Editing a nanobody against a Flexistipes response regulatory domain-containing protein

The surface this nanobody covers is mostly helical, with greasy side chains bordered by polar and charged ones and a few loop residues alongside. It belongs to our target, a response regulatory domain-containing protein from Flexistipes. All structures and outcomes here are computed predictions about the interface, not measurements.

Target sequence: MKILLVDDEKHFKNIFSILSRKYKFQFECAENIKEAIRLIKLHNFDLAVIDYSLPDGNGTELNRFIKLNHPSLKTALSTGYTDMVENTANGDFDYYIRKDRIVLFMEKHLNN

Starting nanobody: EVQLVESGGGLVQAGGSLRLSCVASGITLERLLLAWYRQPPGNERDWVATILDDVTVYADSVKGRFTVSRDNAKNTLYLQMNSLEPEDTATYYCWDFQRNIWGQGTLVTVSS

Computed backbone of the complex, before any changes:
């Protein structure tokens, strides 16, 4: 299982470090859309966990690129402690994750 | 109300040891995703270590010198710091990721 984390917040990258050990997955981190696209072309990811607000655009733009060019890569929108980016009506993400509930998501989808 | 209170900081000579405590009230520490961070004088908070259940991960700069442990009976998270260096001088914080709650911090000063 290999996951791409697309998030510019350092603390969430650190959270993924312990999640990867607990749930036995590998991950790479991109801090913006441009870096995420570069990594997607170099590696085979099973899931991309994408923050809505990124320095060079929003997560829905990256999701559209992925759905068009890499349709087997599943995508999840991650949202912070506020509900500012909970736009489910316009999203084509496979999953929608609140960051404060990431452990529950991992238990449901990555545990045996 | 959930609160985290750090203690155990102080002045120590290089090569020495300290044990920091983070006492939780209003919540049980077991099964929480908790982290230690530190803020050196005039710098940003840096990640030190994270614990989730029985899994712990450490920053490279402290690996082998620092150990995180938990005493569920006392509802307390510990950071055992050995072989302290002047670069370890910082205010140390514990953090509950899921609730985004920080303690007020405890100062560690490591003298040459």
């Amino acid at each position: 299982m290999k996951i791409l984390l697309v998030d510019d917040e350092k603390h969430f990258k650190n959270i993924f470090s312990i999640l990867s050990r607990k749930y036995k997955f590998q991950f790479e981190c991109a801090e913006n859309i441009k870096e995420a696209i570069r990594l997607i072309k170099l590696h085979n990811f099973d899931l991309a966990v994408i923050d809505y607000s990124l320095p060079d655009g929003n997560g829905t733009e990256l999701n559209r690129f992925i759905k068009l060019n890499h349709p087997s890569l599943k995508t999840a929108l991650s949202t912070g402690y506020t509900d500012m980016v909970e736009n489910t009506a316009n999203g084509d993400f496979d999953y929608y994750i609140r960051k404060d509930r990431i452990v529950l998501f991992m238990e449901k989808h990555l545990n045996n | 109300e959930v609160q985290l209170v750090e203690s155990g900081g102080g002045l120590v000579q290089a090569g020495g040891s300290l044990r920091l405590s983070c006492v939780a009230s209003g919540i049980t520490l077991e099964r929480l995703l908790l982290a230690w961070y530190r803020q050196p004088p005039g710098n940003e908070r840096d990640w030190v270590a994270t614990i989730l259940d029985d899994v712990t991960v450490y920053a490279d700069s402290v690996k082998g010198r620092f150990t995180v442990s938990r005493d569920n009976a006392k509802n307390t998270l510990y950071l055992q710091m050995n072989s302290l260096e002047p670069e370890d001088t910082a205010t140390y914080y514990c953090w509950d990721f899921q609730r985004n709650i920080w303690g007020q911090g405890t100062l560690v000063t490591v003298s040459s």

Numbering runs sequentially along each chain, not by an antibody scheme. Each step edits the template, meaning the best binder so far.

1. Does changing I to W at position 51 and L to W at position 52 raise predicted binding? It doesn't; it lowers it sharply. In the binder's CDR2 loop, L52 rests against target I18 and K22, while I51 only grazes I18. With two tryptophans, no reliable pose emerges. Excess bulk is a plausible cause, though either edit could be responsible.

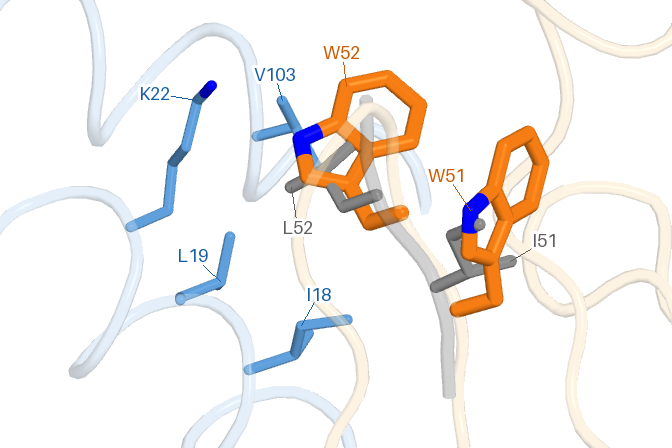
I to W at position 51 and L to W at position 52, with old side chains gray, new ones orange, and target I18, L19, K22 and V103 blue. These views use one predicted model apiece and draw its polar contacts as dashes; a bond that most other predictions lack is treated as absent in the text.

2. Is predicted binding lower or higher after L to S at position 32? Higher, and this becomes the template. Neither side chain at this CDR1 position touches the target steadily, so the effect is probably indirect. Binder L33, V55 and F97 pick up target I18, R21 and D100 respectively, while binder N100 leaves target Y81.

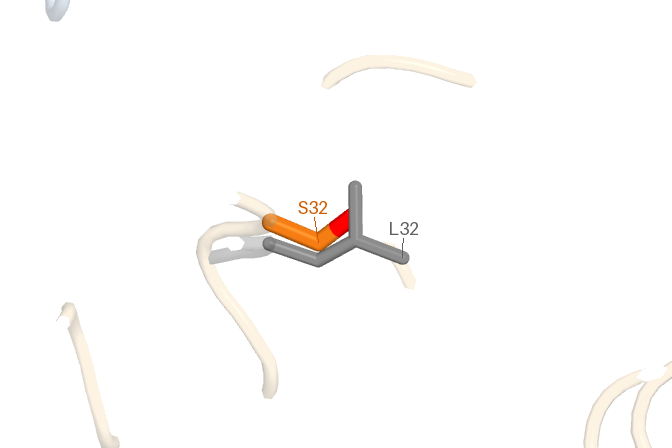
L to S at position 32, with no target residue near enough to draw.

3. Is V to T at position 55 good or bad news for modelled binding? It's neutral news, and the template stays. Threonine resembles valine in shape and lies against the same target residues, I18, R21 and K22. This CDR2 site seems to tolerate a hydroxyl without profiting from it.

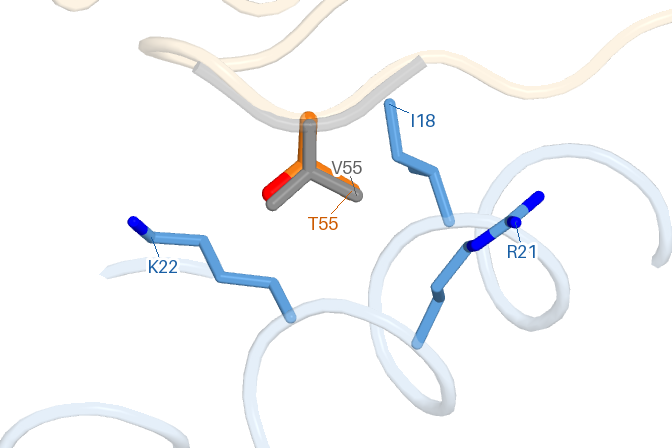
V to T at position 55, beside target I18, R21 and K22.

4. Is V to T at position 55 with F to H at position 97 expected to enhance or reduce affinity? To reduce it. In CDR3, F97 touches target F12, I15, K99, D100 and I102. Histidine hydrogen-bonds to the K99 backbone but gives up F12 and D100. Binder position 55 also loses target K22, and binder Y37 and W102 lose target H11. Since the threonine is neutral alone, the smaller, more polar ring is the likelier cause.

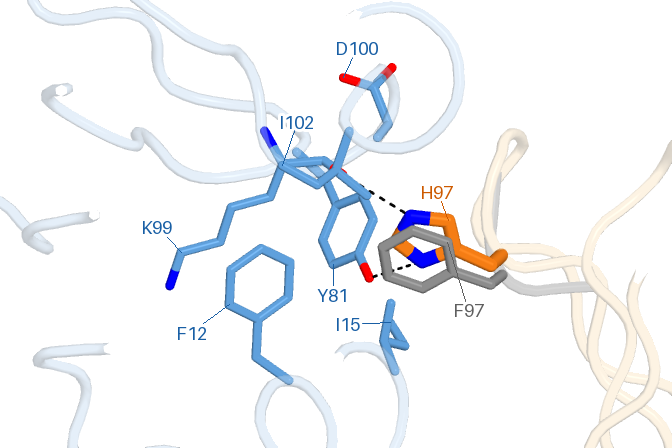
F to H at position 97, among target F12, I15, K99, D100 and I102.

5. What happens to predicted affinity with L to F at position 33 and D to E at position 53? It falls steeply. Binder L33 sits on target I15 and I18, and binder D53 forms a salt bridge with target K22. The variant cannot be placed with confidence. Both edits keep the general chemistry but add size, which suggests limited room at one site or both.

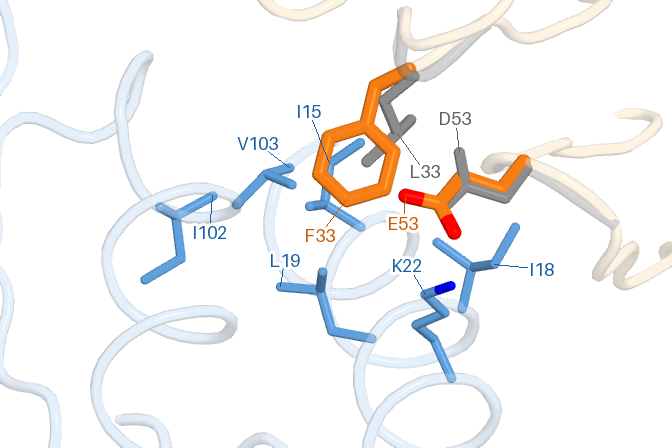
L to F at position 33 and D to E at position 53, overlaid on the template's pose near target I15, I18 and K22.

6. Does changing L to I at position 33 and T to N at position 50 raise predicted binding? It does, and both edits join the template. In CDR1, I33 keeps target I15 and trades I18 for V103. In CDR2, N50 keeps target I18 and adds a hydrogen bond to the N14 backbone, a job that suits an amide. CDR3 contacts shift too: F97 regains a backbone hydrogen bond to target Y81 while losing D100 and I102. Neither edit can be credited alone.

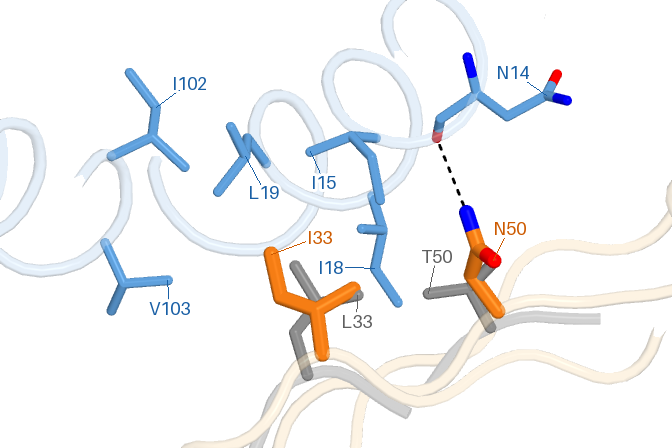
L to I at position 33 and T to N at position 50, near target N14, I15, I18 and V103.

7. Is computed binding lower or higher after N to L at position 100? Lower. Both side chains lean on target Y81, but with leucine the backbone of binder F97 loses its hydrogen bond to that tyrosine. Asparagine may help CDR3 hold a suitable shape.

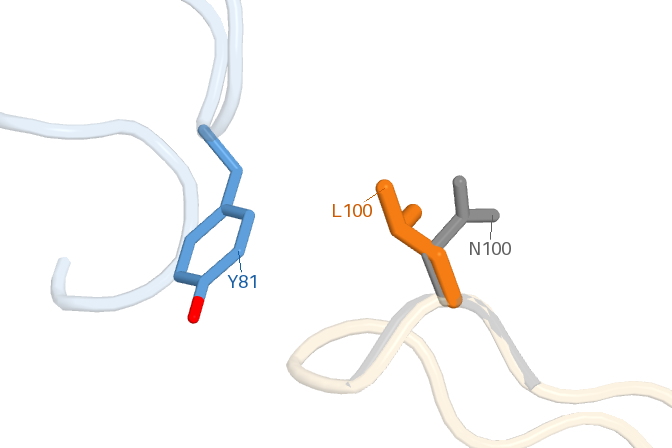
N to L at position 100, next to target Y81.

8. Is L to R at position 52 with F to A at position 97 good or bad news for predicted binding? Very bad news. Binder L52 touches target I18, K22 and V103, and binder F97 covers target F12, I15 and K99. The variant has no trustworthy pose, so we can only infer that arginine may repel K22 and that alanine leaves a gap where the ring was.

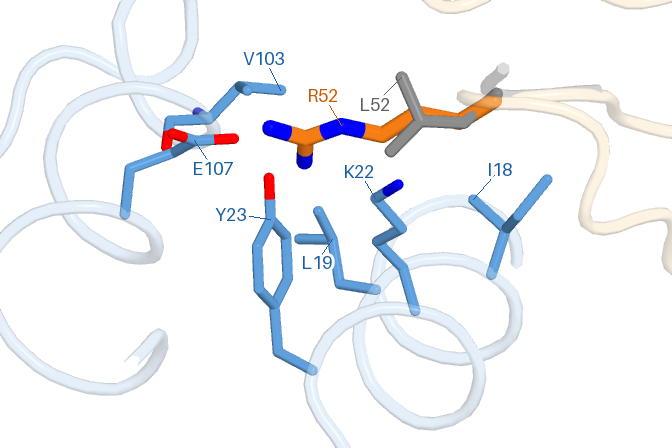
L to R at position 52, overlaid on the template's pose near target I18, K22 and V103.

9. Is W to M at position 95 with Q to Y at position 98 expected to enhance or reduce affinity? To reduce it greatly. In CDR3, M95 still meets target H11, while position 98 moves from target D100 to R101, making a backbone hydrogen bond there. Binder F97 loses its bond to target Y81. Other contacts are gained, so these changes do not readily explain so large a drop.

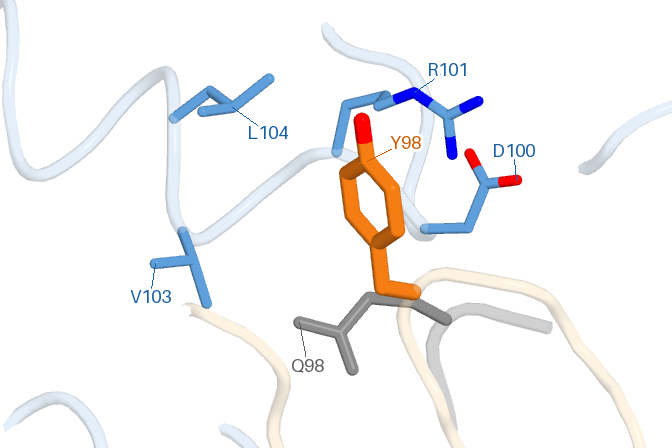
Q to Y at position 98, near target D100, R101, V103 and L104.

10. What happens to predicted affinity with R to G at position 31 and V to D at position 57? It rises, and both edits are carried forward. Removing the CDR1 arginine sacrifices a salt bridge with target E107 but takes a positive charge away from target K22. In CDR2, valine touches target S17, I18 and R21, whereas aspartate hydrogen-bonds to S17 and lies against the positive R21. Better charge matching at either site could explain the gain.

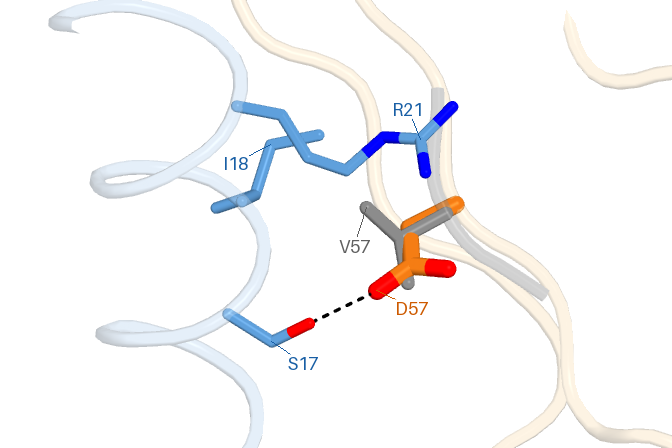
V to D at position 57, beside target S17, I18 and R21.

11. Does F to Y at position 97 raise predicted binding? It doesn't; binding is flat, and phenylalanine stays. Tyrosine preserves the contacts with target F12, I15 and K99. It hydrogen-bonds to the K99 backbone, and its own backbone bonds to target Y81, a link the current template lacks. Such bonds may only repay the cost of displacing water.

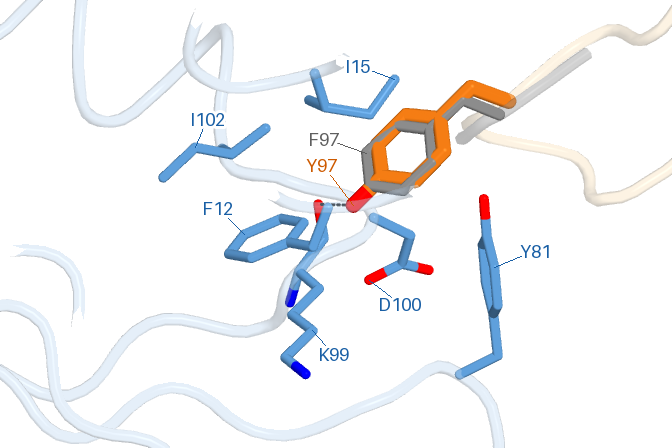
F to Y at position 97, among target F12, I15, Y81 and K99.

12. Is modelled binding lower or higher after F to M at position 97? Much lower. Methionine keeps target I15 and reaches Y81 and I102, but lets go of F12 and K99. Being hydrophobic is apparently not enough: a flexible chain does not replace a broad, flat ring here.

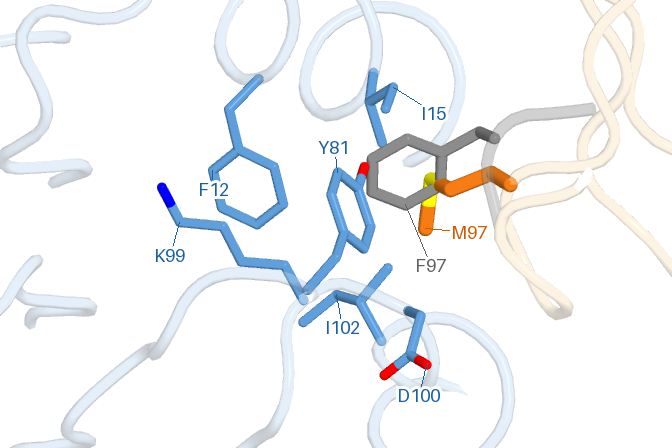
F to M at position 97, among target F12, I15, Y81, K99 and I102.

13. Is R to N at position 99 good or bad news for predicted binding? Neither, so the template is unchanged. This CDR3 arginine only brushes target Y81, and asparagine makes no lasting contact, so there seems little to lose or gain.

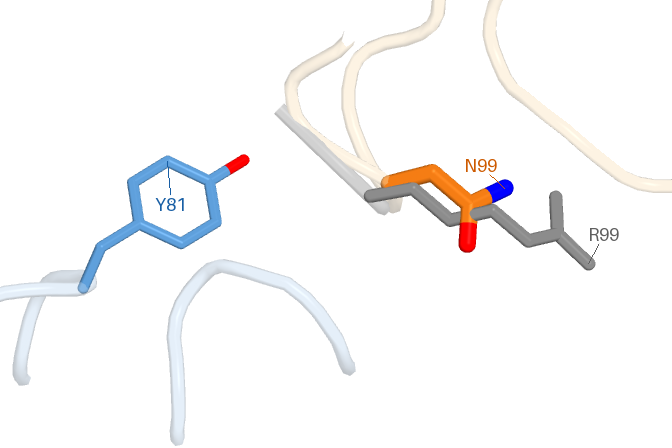
R to N at position 99, near target Y81.

14. Is L to V at position 52 with D to F at position 57 expected to enhance or reduce affinity? To reduce it severely. No dependable pose is found. Valine may be too short to span target I18 and K22 as leucine does, and phenylalanine cannot supply aspartate's hydrogen bond to target S17. The two effects cannot be separated.

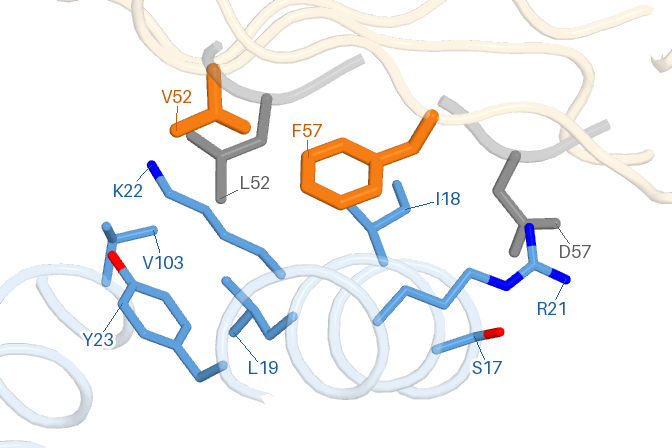
L to V at position 52 and D to F at position 57, near target S17, I18, R21 and K22.

15. What happens to computed affinity with F to D at position 97? It falls. Aspartate retains target I15 but loses F12 and K99, and forms no salt bridge with that lysine. Binder L52 and W95 gain target V103 and I15 respectively, yet a short, charged side chain seems a poor match for this largely nonpolar patch.

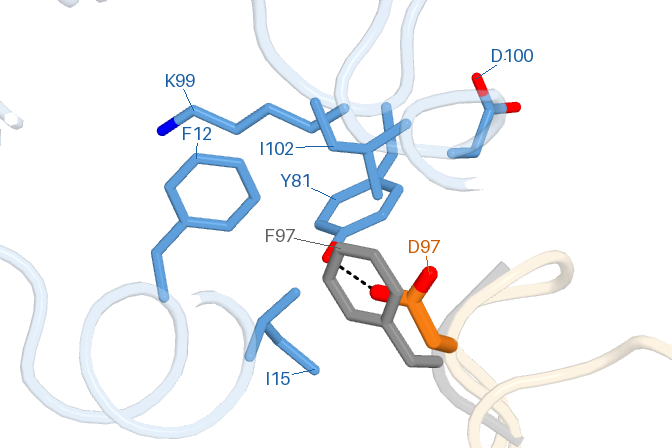
F to D at position 97, among target F12, I15, K99 and D100.

16. Does changing D to G at position 57 and F to I at position 97 raise predicted binding? It doesn't; it lowers it markedly. Glycine drops the hydrogen bond to target S17 and hardly reaches R21. Isoleucine holds target I15 without F12 or K99, and binder I33 slips off I15. Both sites lose contacts, so both edits may contribute.

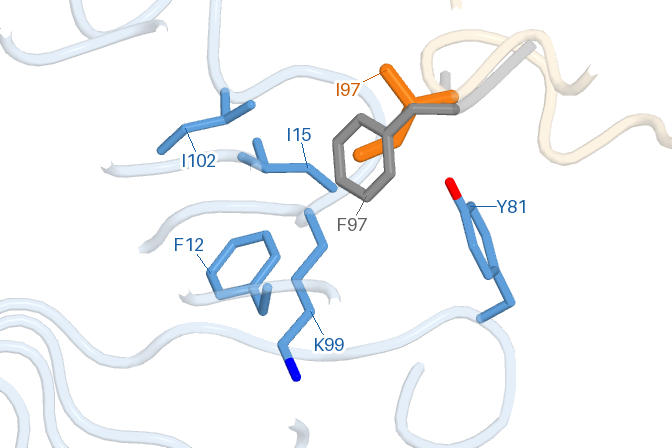
F to I at position 97, among target F12, I15 and K99.

The best design is the template from step 10. It carries R to G at position 31, L to S at position 32, L to I at position 33, T to N at position 50 and V to D at position 57. Its interface is confidently modelled, and its predicted binding is far better than the starting nanobody's.

Final sequence: EVQLVESGGGLVQAGGSLRLSCVASGITLEGSILAWYRQPPGNERDWVANILDDVTDYADSVKGRFTVSRDNAKNTLYLQMNSLEPEDTATYYCWDFQRNIWGQGTLVTVSS

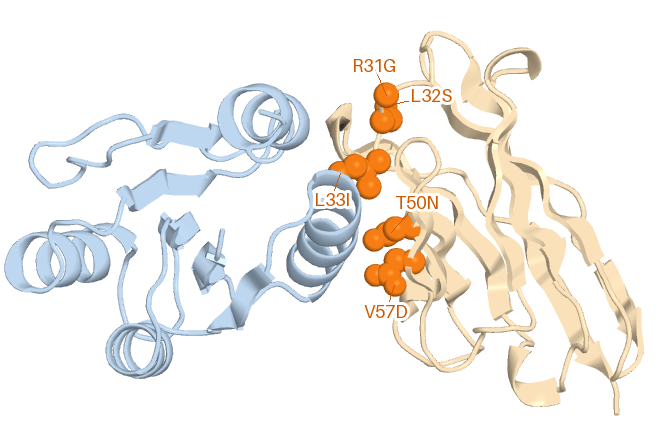
The final complex, with the target pale blue, the binder pale orange and side chains that differ from the start as orange spheres.

What does this target want? The predictions favor phenylalanine or tyrosine at binder position 97, against target F12, I15 and K99. They favor medium-sized aliphatic residues on the helix, with binder I33 on target I15 and L19, and binder L52 on target I18 and K22. Around these sit polar partners: binder N50 for the target's N14 backbone, D53 for its K22, and D57 for its S17 and R21. The best design also keeps binder Y37 and W95 on target H11, and binder N100 on target Y81.

The predictions discourage smaller or nonaromatic residues at binder position 97 and leucine at position 100. They also suggest caution about replacing binder L52 or W95, or enlarging positions 33 and 53, although that evidence comes only from paired edits.